# Interface mutations in a minibinder against a Paenibacillus thioredoxin

The surface covered by the binder lay mostly on loops of the target, the thiol reductase thioredoxin from Paenibacillus. It comprised a leucine and its neighbouring cysteine, an asparagine and phenylalanine pair, and a largely nonpolar patch of valine, isoleucine and threonine. All structures and binding outcomes described here were computer predictions, not measurements.

Target sequence: MQELTEQQALELASQSGEAAAIYIYTPLCGTCRMGRRMLETALPLLPDHMTYALNINFAPRFVQAYEITSVPCLIVFEAWRVKSPRMLYRMESVQRILEHIRSVIV

Starting minibinder, 76 residues: NPPQQKVDIDIPKGLSEAETKEVMEKFVKAAQKVNDKHPQSMWLRTLEGKVRIYFRSAELTPEQVKALMEKYLAEQ

Modelled complex:
């Protein structure tokens, strides 16, 4: 799962054409570690090159722009960026993660 | 789950982007030391003139988190 800089995350979130998912986390959080493991288990069942990671501690503009309130957070963007992105804060299962990401895949 | 709480620590205003990144690296390093002793959920955000520290802890108060952060920042 590719790690993004804040600038890369802002560009990805604003660009149309491809659906995207960003896993927003801090290394200072055990639930973020567990959520990452569940997400990594889901990755083989998802398209390549659509799911990324962002360290929240170095993303203050992203936090402000998308009103991120907590970590972990899985934010998903539909391909044309017409609808607002949707956040998942409770990483309860691999299936819930798959449902969330698949909701933006056409 | 403990509720998310916050505490603020003052920093100089008017920092460049590079200076802000350096400040955040120091704060993250201090937060790692807090988390090593008191495992919890922590994340940090720069705002004008301060760093806001969000945390979820069953054992530490905001005042205790601030004191530990200030201690570890001073040790750098």
């Amino acid at each position: 799962m590719q790690e993004l800089t804040e600038q890369q995350a802002l560009e990805l979130a604003s660009q149309s054409g491809e659906a995207a998912a960003i896993y927003i986390y801090t290394p200072l959080c055990g639930t973020c570690r567990m959520g990452r493991r569940m997400l990594e288990t889901a990755l083989p069942l998802l398209p390549d090159h659509m799911t990324y990671a962002l360290n929240i501690n170095f993303a203050p503009r992203f936090v402000q722009a998308y009103e991120i309130t907590s970590v972990p957070c899985l934010i998903v963007f539909e391909a044309w960026r017409v609808k607002s992105p949707r956040m998942l804060y409770r990483m309860e299962s691999v299936q819930r993660i798959l449902e969330h990401i698949r909701s933006v895949i056409v | 789950n403990p509720p998310q709480q916050k505490v603020d620590i003052d920093i100089p205003k008017g920092l460049s982007e590079a200076e802000t990144k350096e400040v955040m690296e120091k704060f993250v390093k201090a937060a790692q030391k807090v988390n090593d002793k008191h495992p919890q959920s922590m994340w940090l955000r720069t705002l004008e003139g301060k760093v806001r520290i969000y945390f979820r802890s069953a054992e530490l108060t905001p005042e205790q988190v601030k004191a530990l952060m200030e201690k570890y920042l001073a040790e750098q």

The binder's first helix lay against target Leu28, Asn57 and Phe58, while its second strand ran past target Thr26, Cys29 and Val63. Each step was compared with the parent sequence, meaning the best design up to that point.

## Glutamate 25 to tyrosine

Binder Glu25, in the first helix, rested against target Phe58 and was changed to tyrosine. The mutation was predicted to be neutral for binding, and the parent sequence was retained. Tyr25 met the same phenylalanine, so an aromatic ring apparently offered no net advantage over glutamate.

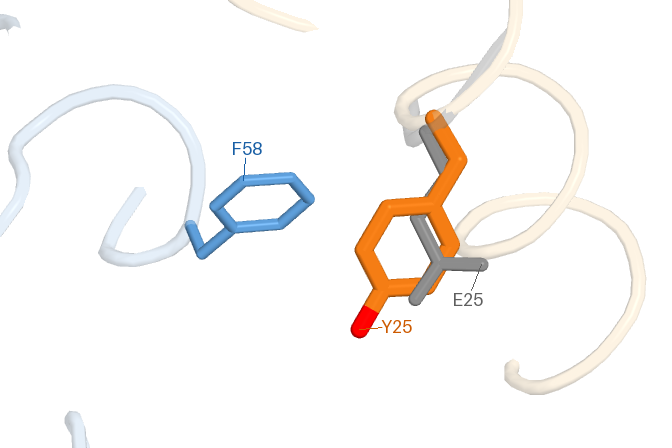
Glutamate 25 to tyrosine beside target Phe58, with the old side chain in gray, the new one in orange and the target in blue. In every panel, a dashed line is a polar contact in that particular model; some don't hold up in repeat predictions, and the text doesn't count them.

## Alanine 31 to glycine

Further along the helix, binder Ala31, which only grazed target Leu28, became glycine. The model suggested tighter binding, and this variant became the parent sequence. Gly31 remained at the fringe of Leu28, so the contacts did not explain the gain, which came despite glycine's usual cost to helix stability.

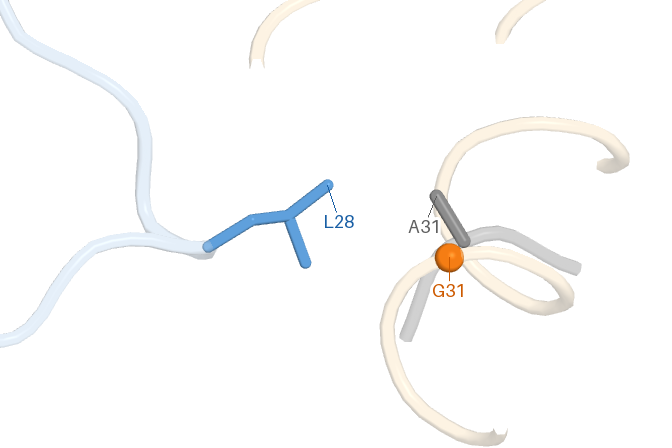
Alanine 31 to glycine, with target Leu28.

## Tryptophan 43 to methionine

Binder Trp43, on the second strand, sat against target Thr26, Ile56, Val63 and Val71 before its replacement by methionine. In predicted binding, the variant fell far short of the parent sequence. It could not be placed reliably on the target, perhaps because a slender, flexible side chain, although hydrophobic, could not cover the patch as the broad indole ring had.

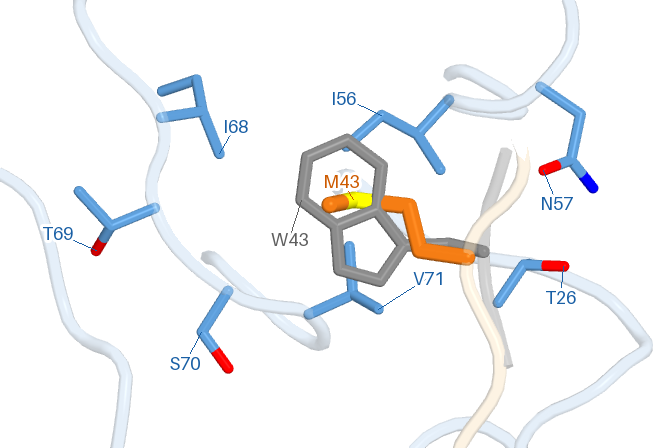
Tryptophan 43 to methionine, among target residues including Thr26, Ile56 and Val71.

## Tryptophan 43 to glutamine

The same tryptophan, lying on the target's nonpolar patch, was next exchanged for glutamine. Computed binding was greatly diminished in this mutant, and no dependable arrangement of the complex emerged. A smaller side chain ending in a polar amide was probably a poor partner for isoleucine and valine.

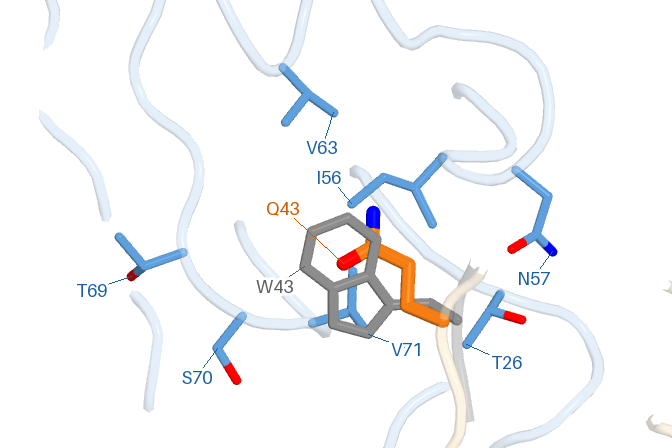
Tryptophan 43 to glutamine, overlaid on the parent's pose near target Thr26, Ile56, Val63 and Val71.

## Tryptophan 43 to asparagine

Asparagine then took the place of binder Trp43 on that patch. The mutation was expected to lower affinity sharply, and it left the binder's position uncertain. Together, the substitutions suggested that this site depended on a large, flat, nonpolar surface, and Trp43 stayed.

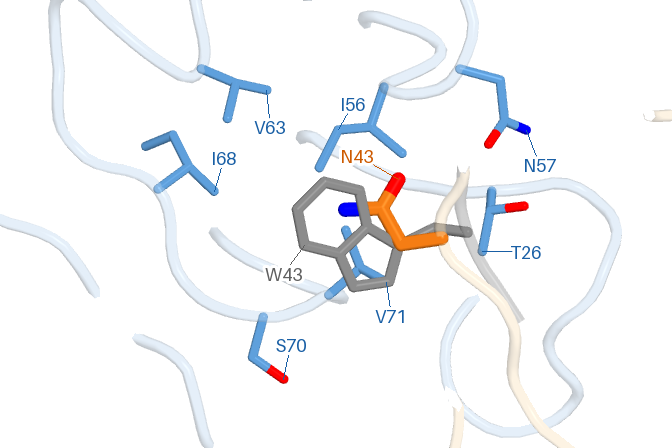
Tryptophan 43 to asparagine, overlaid on the parent's pose near target Thr26, Ile56, Val63 and Val71.

## Lysine 21 to isoleucine and glutamate 25 to aspartate

In the binder helix, Lys21, which brushed target Phe58, became isoleucine, while Glu25, which lay against that ring, became aspartate. The pair was predicted to be highly detrimental to binding and was set aside. No reliable complex was available to inspect. Both replacements were shorter and less favourable in a helix, but the loss could not be assigned to either.

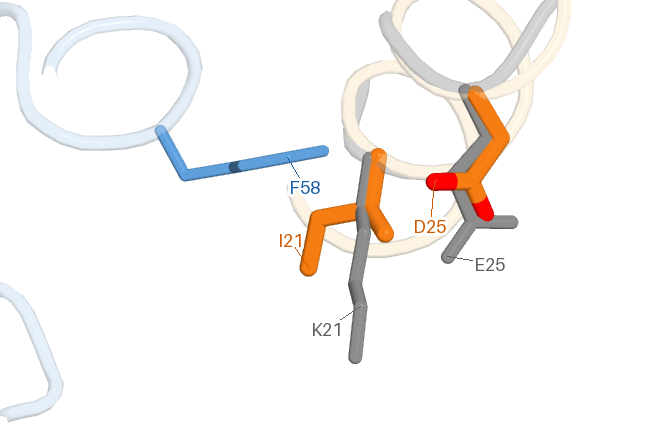
Lysine 21 to isoleucine and glutamate 25 to aspartate, with target Phe58.

## Glutamine 32 to threonine

Binder Gln32, a helix residue in contact with target Leu28, was mutated to threonine. The variant was modelled as binding much more loosely than the parent sequence, and its placement was unresolved. Threonine, being short and branched near the backbone, may have failed to reach the leucine or may have disturbed the helix.

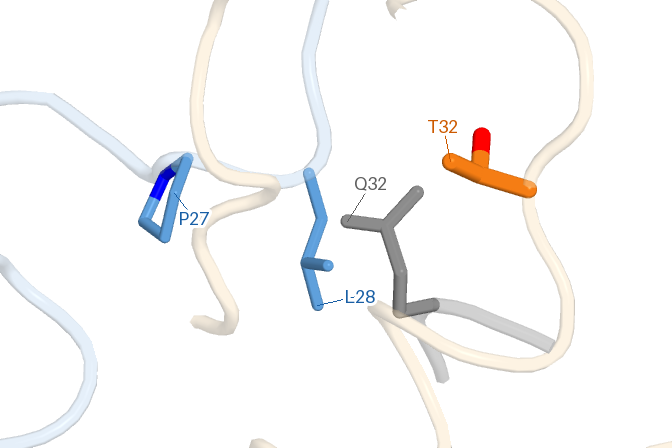
Glutamine 32 to threonine, superimposed on the parent's pose beside target Pro27 and Leu28.

## Serine 41 to proline and arginine 45 to lysine

This step altered the binder's second strand, putting proline at Ser41, which contacted target Cys29, and lysine at Arg45, which contacted target Val63. The variant's predicted binding trailed that of the parent sequence by a wide margin, with no trustworthy bound structure. Proline might have distorted the strand where binder Met42 made backbone hydrogen bonds to the target, although a contribution from the lysine could not be excluded.

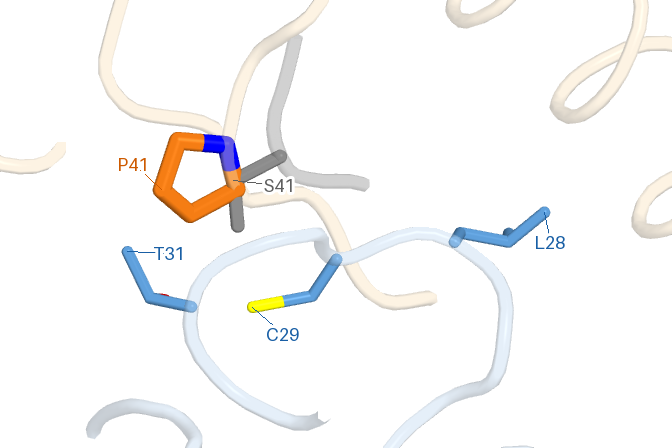
Serine 41 to proline, with target Leu28, Cys29 and Thr31.

## Glutamate 25 to methionine and valine 28 to tyrosine

Binder Glu25, on target Phe58, became methionine, and binder Val28, one helical turn away on target Asn57 and Phe58, became tyrosine. Modelled binding was severely reduced in the double mutant, which was not kept.

Met25 still met Phe58, and Tyr28 added target Pro27 and Leu28 to the valine's partners. However, the binder shifted: its Met24 left Phe58, and its Asn35 lost a hydrogen bond to the backbone of target Leu28. The bulky tyrosine may have displaced the helix, though neither mutation was tested alone.

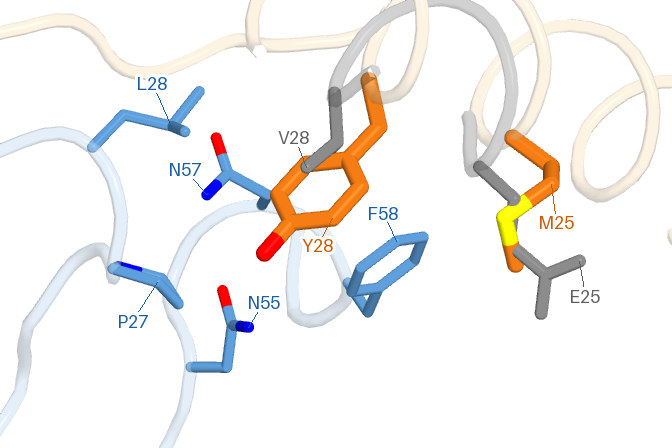
Glutamate 25 to methionine and valine 28 to tyrosine, near target Pro27, Leu28, Asn57 and Phe58.

## Methionine 42 to isoleucine

Binder Met42 leaned on target Leu28 and, through its backbone, hydrogen-bonded to target Thr26 and the Leu28 backbone. Changing it to isoleucine was expected to weaken affinity greatly, so methionine remained. The model did not settle on a binding mode. Since isoleucine is hydrophobic and usually suits strands, the likelier difficulty was its branched shape or shorter reach.

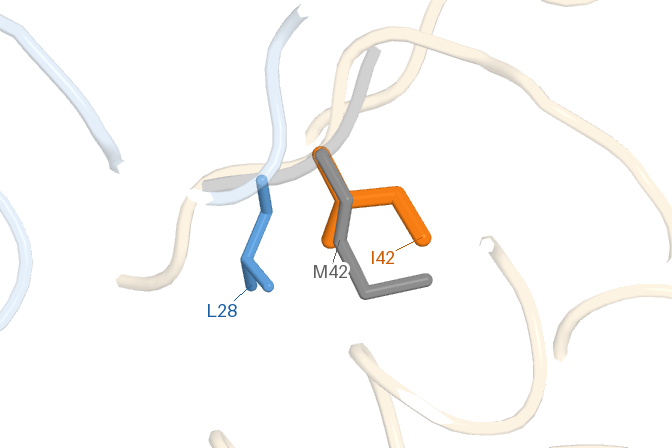
Methionine 42 to isoleucine, with target Leu28.

## Lysine 21 to arginine and glutamine 40 to valine

Binder Lys21, at the edge of target Phe58, became arginine, while binder Gln40, a loop residue skimming target Leu28 and Cys29, became valine. Together the mutations were predicted to benefit binding, and both entered the parent sequence.

Arg21 now lay against Phe58, Val40 only grazed Leu28, and binder Asn35 gained a hydrogen bond to target Arg33. Arginine's flat guanidinium group pairs well with aromatic rings, which offered one plausible explanation, but its effect was not separated from that of the valine.

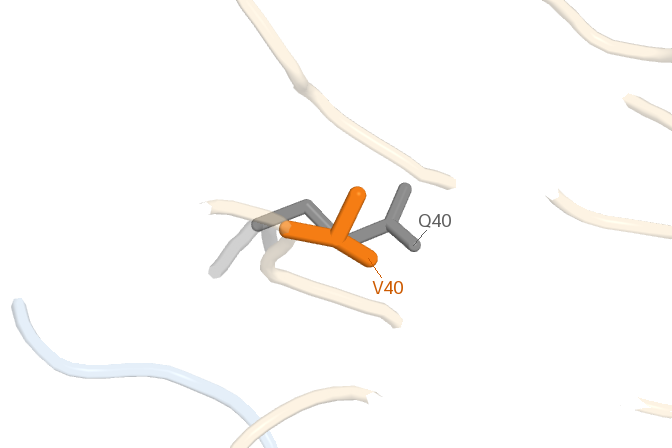
Glutamine 40 to valine, with no target residue near enough to be drawn.

## Glutamate 25 to glutamine

In this background, binder Glu25, still against target Phe58, was changed to glutamine. The computation pointed to much looser binding, and glutamate was retained. Gln25 kept its own contact, but binder Arg21 lost its hold on Phe58. The negative charge may have positioned the arginine from one helical turn away. That reading fitted the earlier tolerance of tyrosine, which had been tested when position 21 was a lysine making little contact.

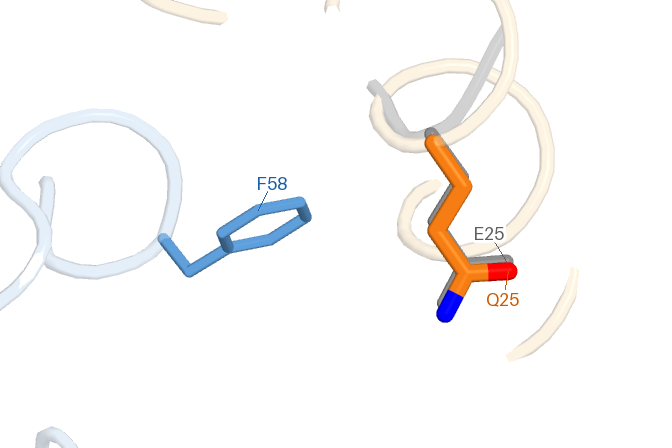
Glutamate 25 to glutamine, with target Phe58.

## Methionine 42 to arginine

Binder Met42, the strand residue resting on target Leu28 and bonded to that loop, was replaced by arginine. The variant's computed binding was far below that of the parent sequence, and no convincing complex was obtained. Arginine is long and unbranched near the backbone, so reach alone seemed insufficient; its charge was probably unwelcome beside the leucine.

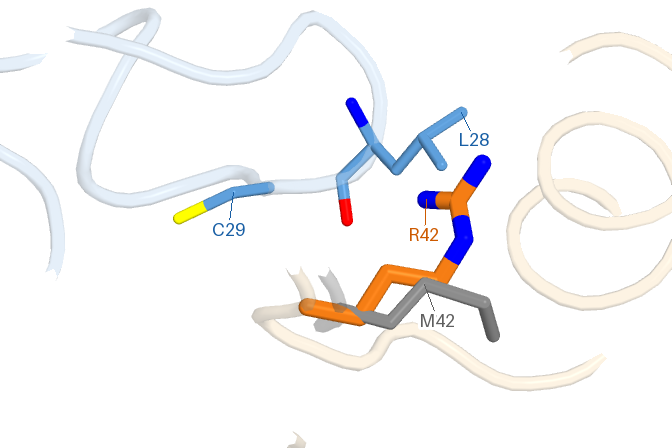
Methionine 42 to arginine, overlaid on the parent's pose with target Leu28 and Cys29.

## Glycine 31 to tyrosine and leucine 44 to glutamate

Tyrosine replaced binder Gly31, which scarcely met target Leu28, and glutamate replaced binder Leu44, whose backbone hydrogen-bonded to target Asn57. Predicted binding dropped steeply in this mutant, and it was discarded. Without a reliable placement, the cause remained open: a large ring could have crowded the helix face, or a carboxylate could have been costly where leucine had been.

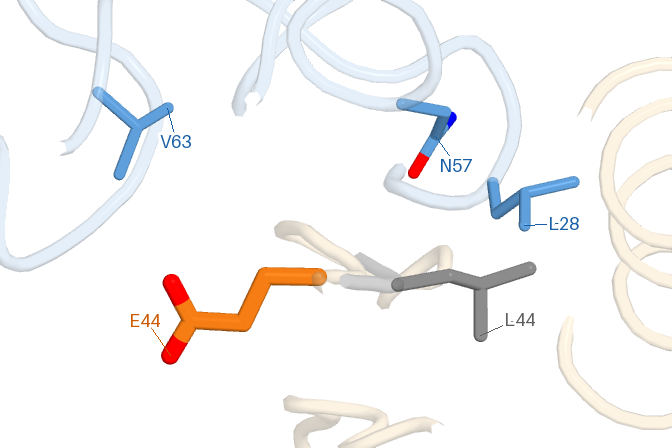
Leucine 44 to glutamate, superimposed on the parent's pose with target Leu28, Asn57 and Val63.

## Threonine 46 to proline

Binder Thr46, on the second strand, had no consistent contact with the target and was mutated to proline. The mutation was expected to raise affinity and was carried forward. Pro46 settled against target Pro60, and the contact of binder Arg45 with target Val63, seen earlier in the series, reappeared. Meanwhile, binder Met24 lost contact with target Asn57, and the hydrogen bond from binder Asn35 to target Arg33 disappeared. New nonpolar contact, perhaps aided by a stiffer backbone, apparently outweighed these losses.

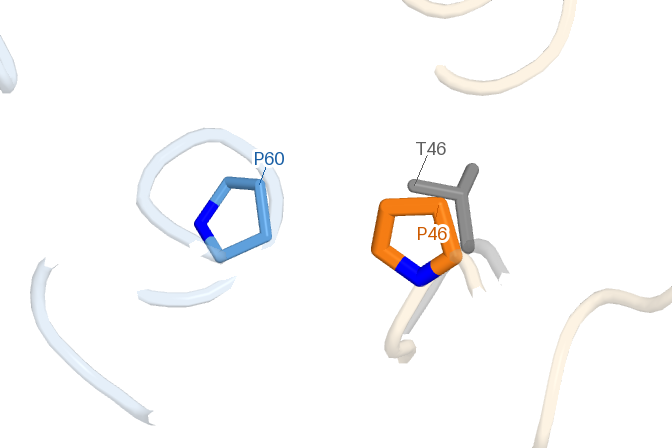
Threonine 46 to proline, with target Pro60.

## Valine 28 to methionine

Binder Val28, lying on target Asn57 and Phe58, was changed to methionine. The mutation was predicted to leave binding about the same, and valine was kept. Met28 preserved those contacts and also reached target Pro27 and Leu28. The wider footprint may have been offset by the cost of ordering a flexible side chain.

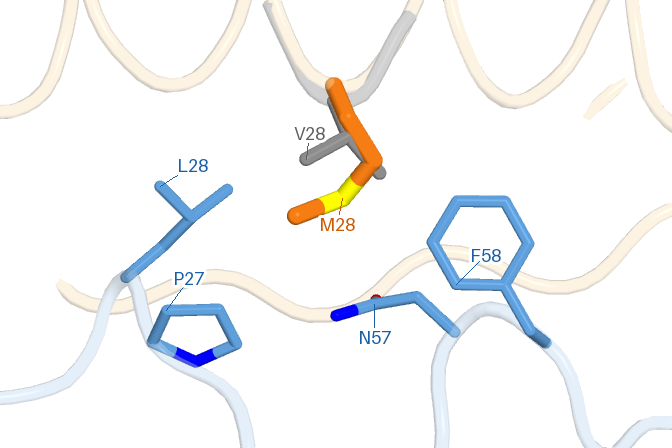
Valine 28 to methionine, with target Pro27, Leu28, Asn57 and Phe58.

## The resulting design and the target's preferences

The best design combined alanine 31 to glycine, lysine 21 to arginine, glutamine 40 to valine and threonine 46 to proline. Its predicted binding was far better than that of the starting design, and its interface was modelled with confidence.

Final sequence: NPPQQKVDIDIPKGLSEAETREVMEKFVKAGQKVNDKHPVSMWLRPLEGKVRIYFRSAELTPEQVKALMEKYLAEQ

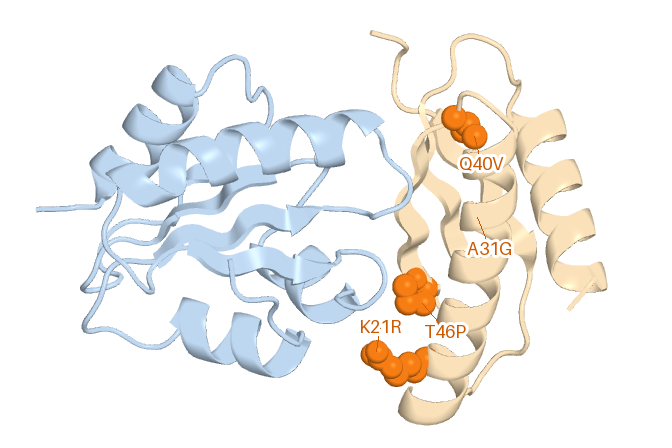
The whole final complex, with the target in pale blue, the binder in pale orange and side chains that differ from the start as orange spheres.

The predictions favoured a binder strand with tryptophan at position 43, covering target Thr26, Ile56, Val63 and Val71, flanked by backbone hydrogen bonds from positions 42 and 44. They preferred the flexible, nonpolar methionine at 42, against target Leu28, and proline at 46, against target Pro60. Hydrogen bonds from binder Gln4 to the backbone of target Thr69, and from binder Arg56 to target Ser70, appeared in both the starting and final designs but were not probed.

On the binder helix, the predictions favoured Arg21 together with Glu25 at target Phe58, although the arginine was only tested alongside Val40. Glycine at 31 and glutamine at 32 were preferred near target Leu28, and either valine or methionine served at binder position 28.

The predictions argued against smaller residues at binder position 43, isoleucine or arginine at 42, threonine at 32, and glutamine at 25 once Arg21 was present. Proline at 41, glutamate at 44, tyrosine at 28 or 31, and shortened side chains at 21 and 25 also warranted caution, though each was seen only in a double mutant.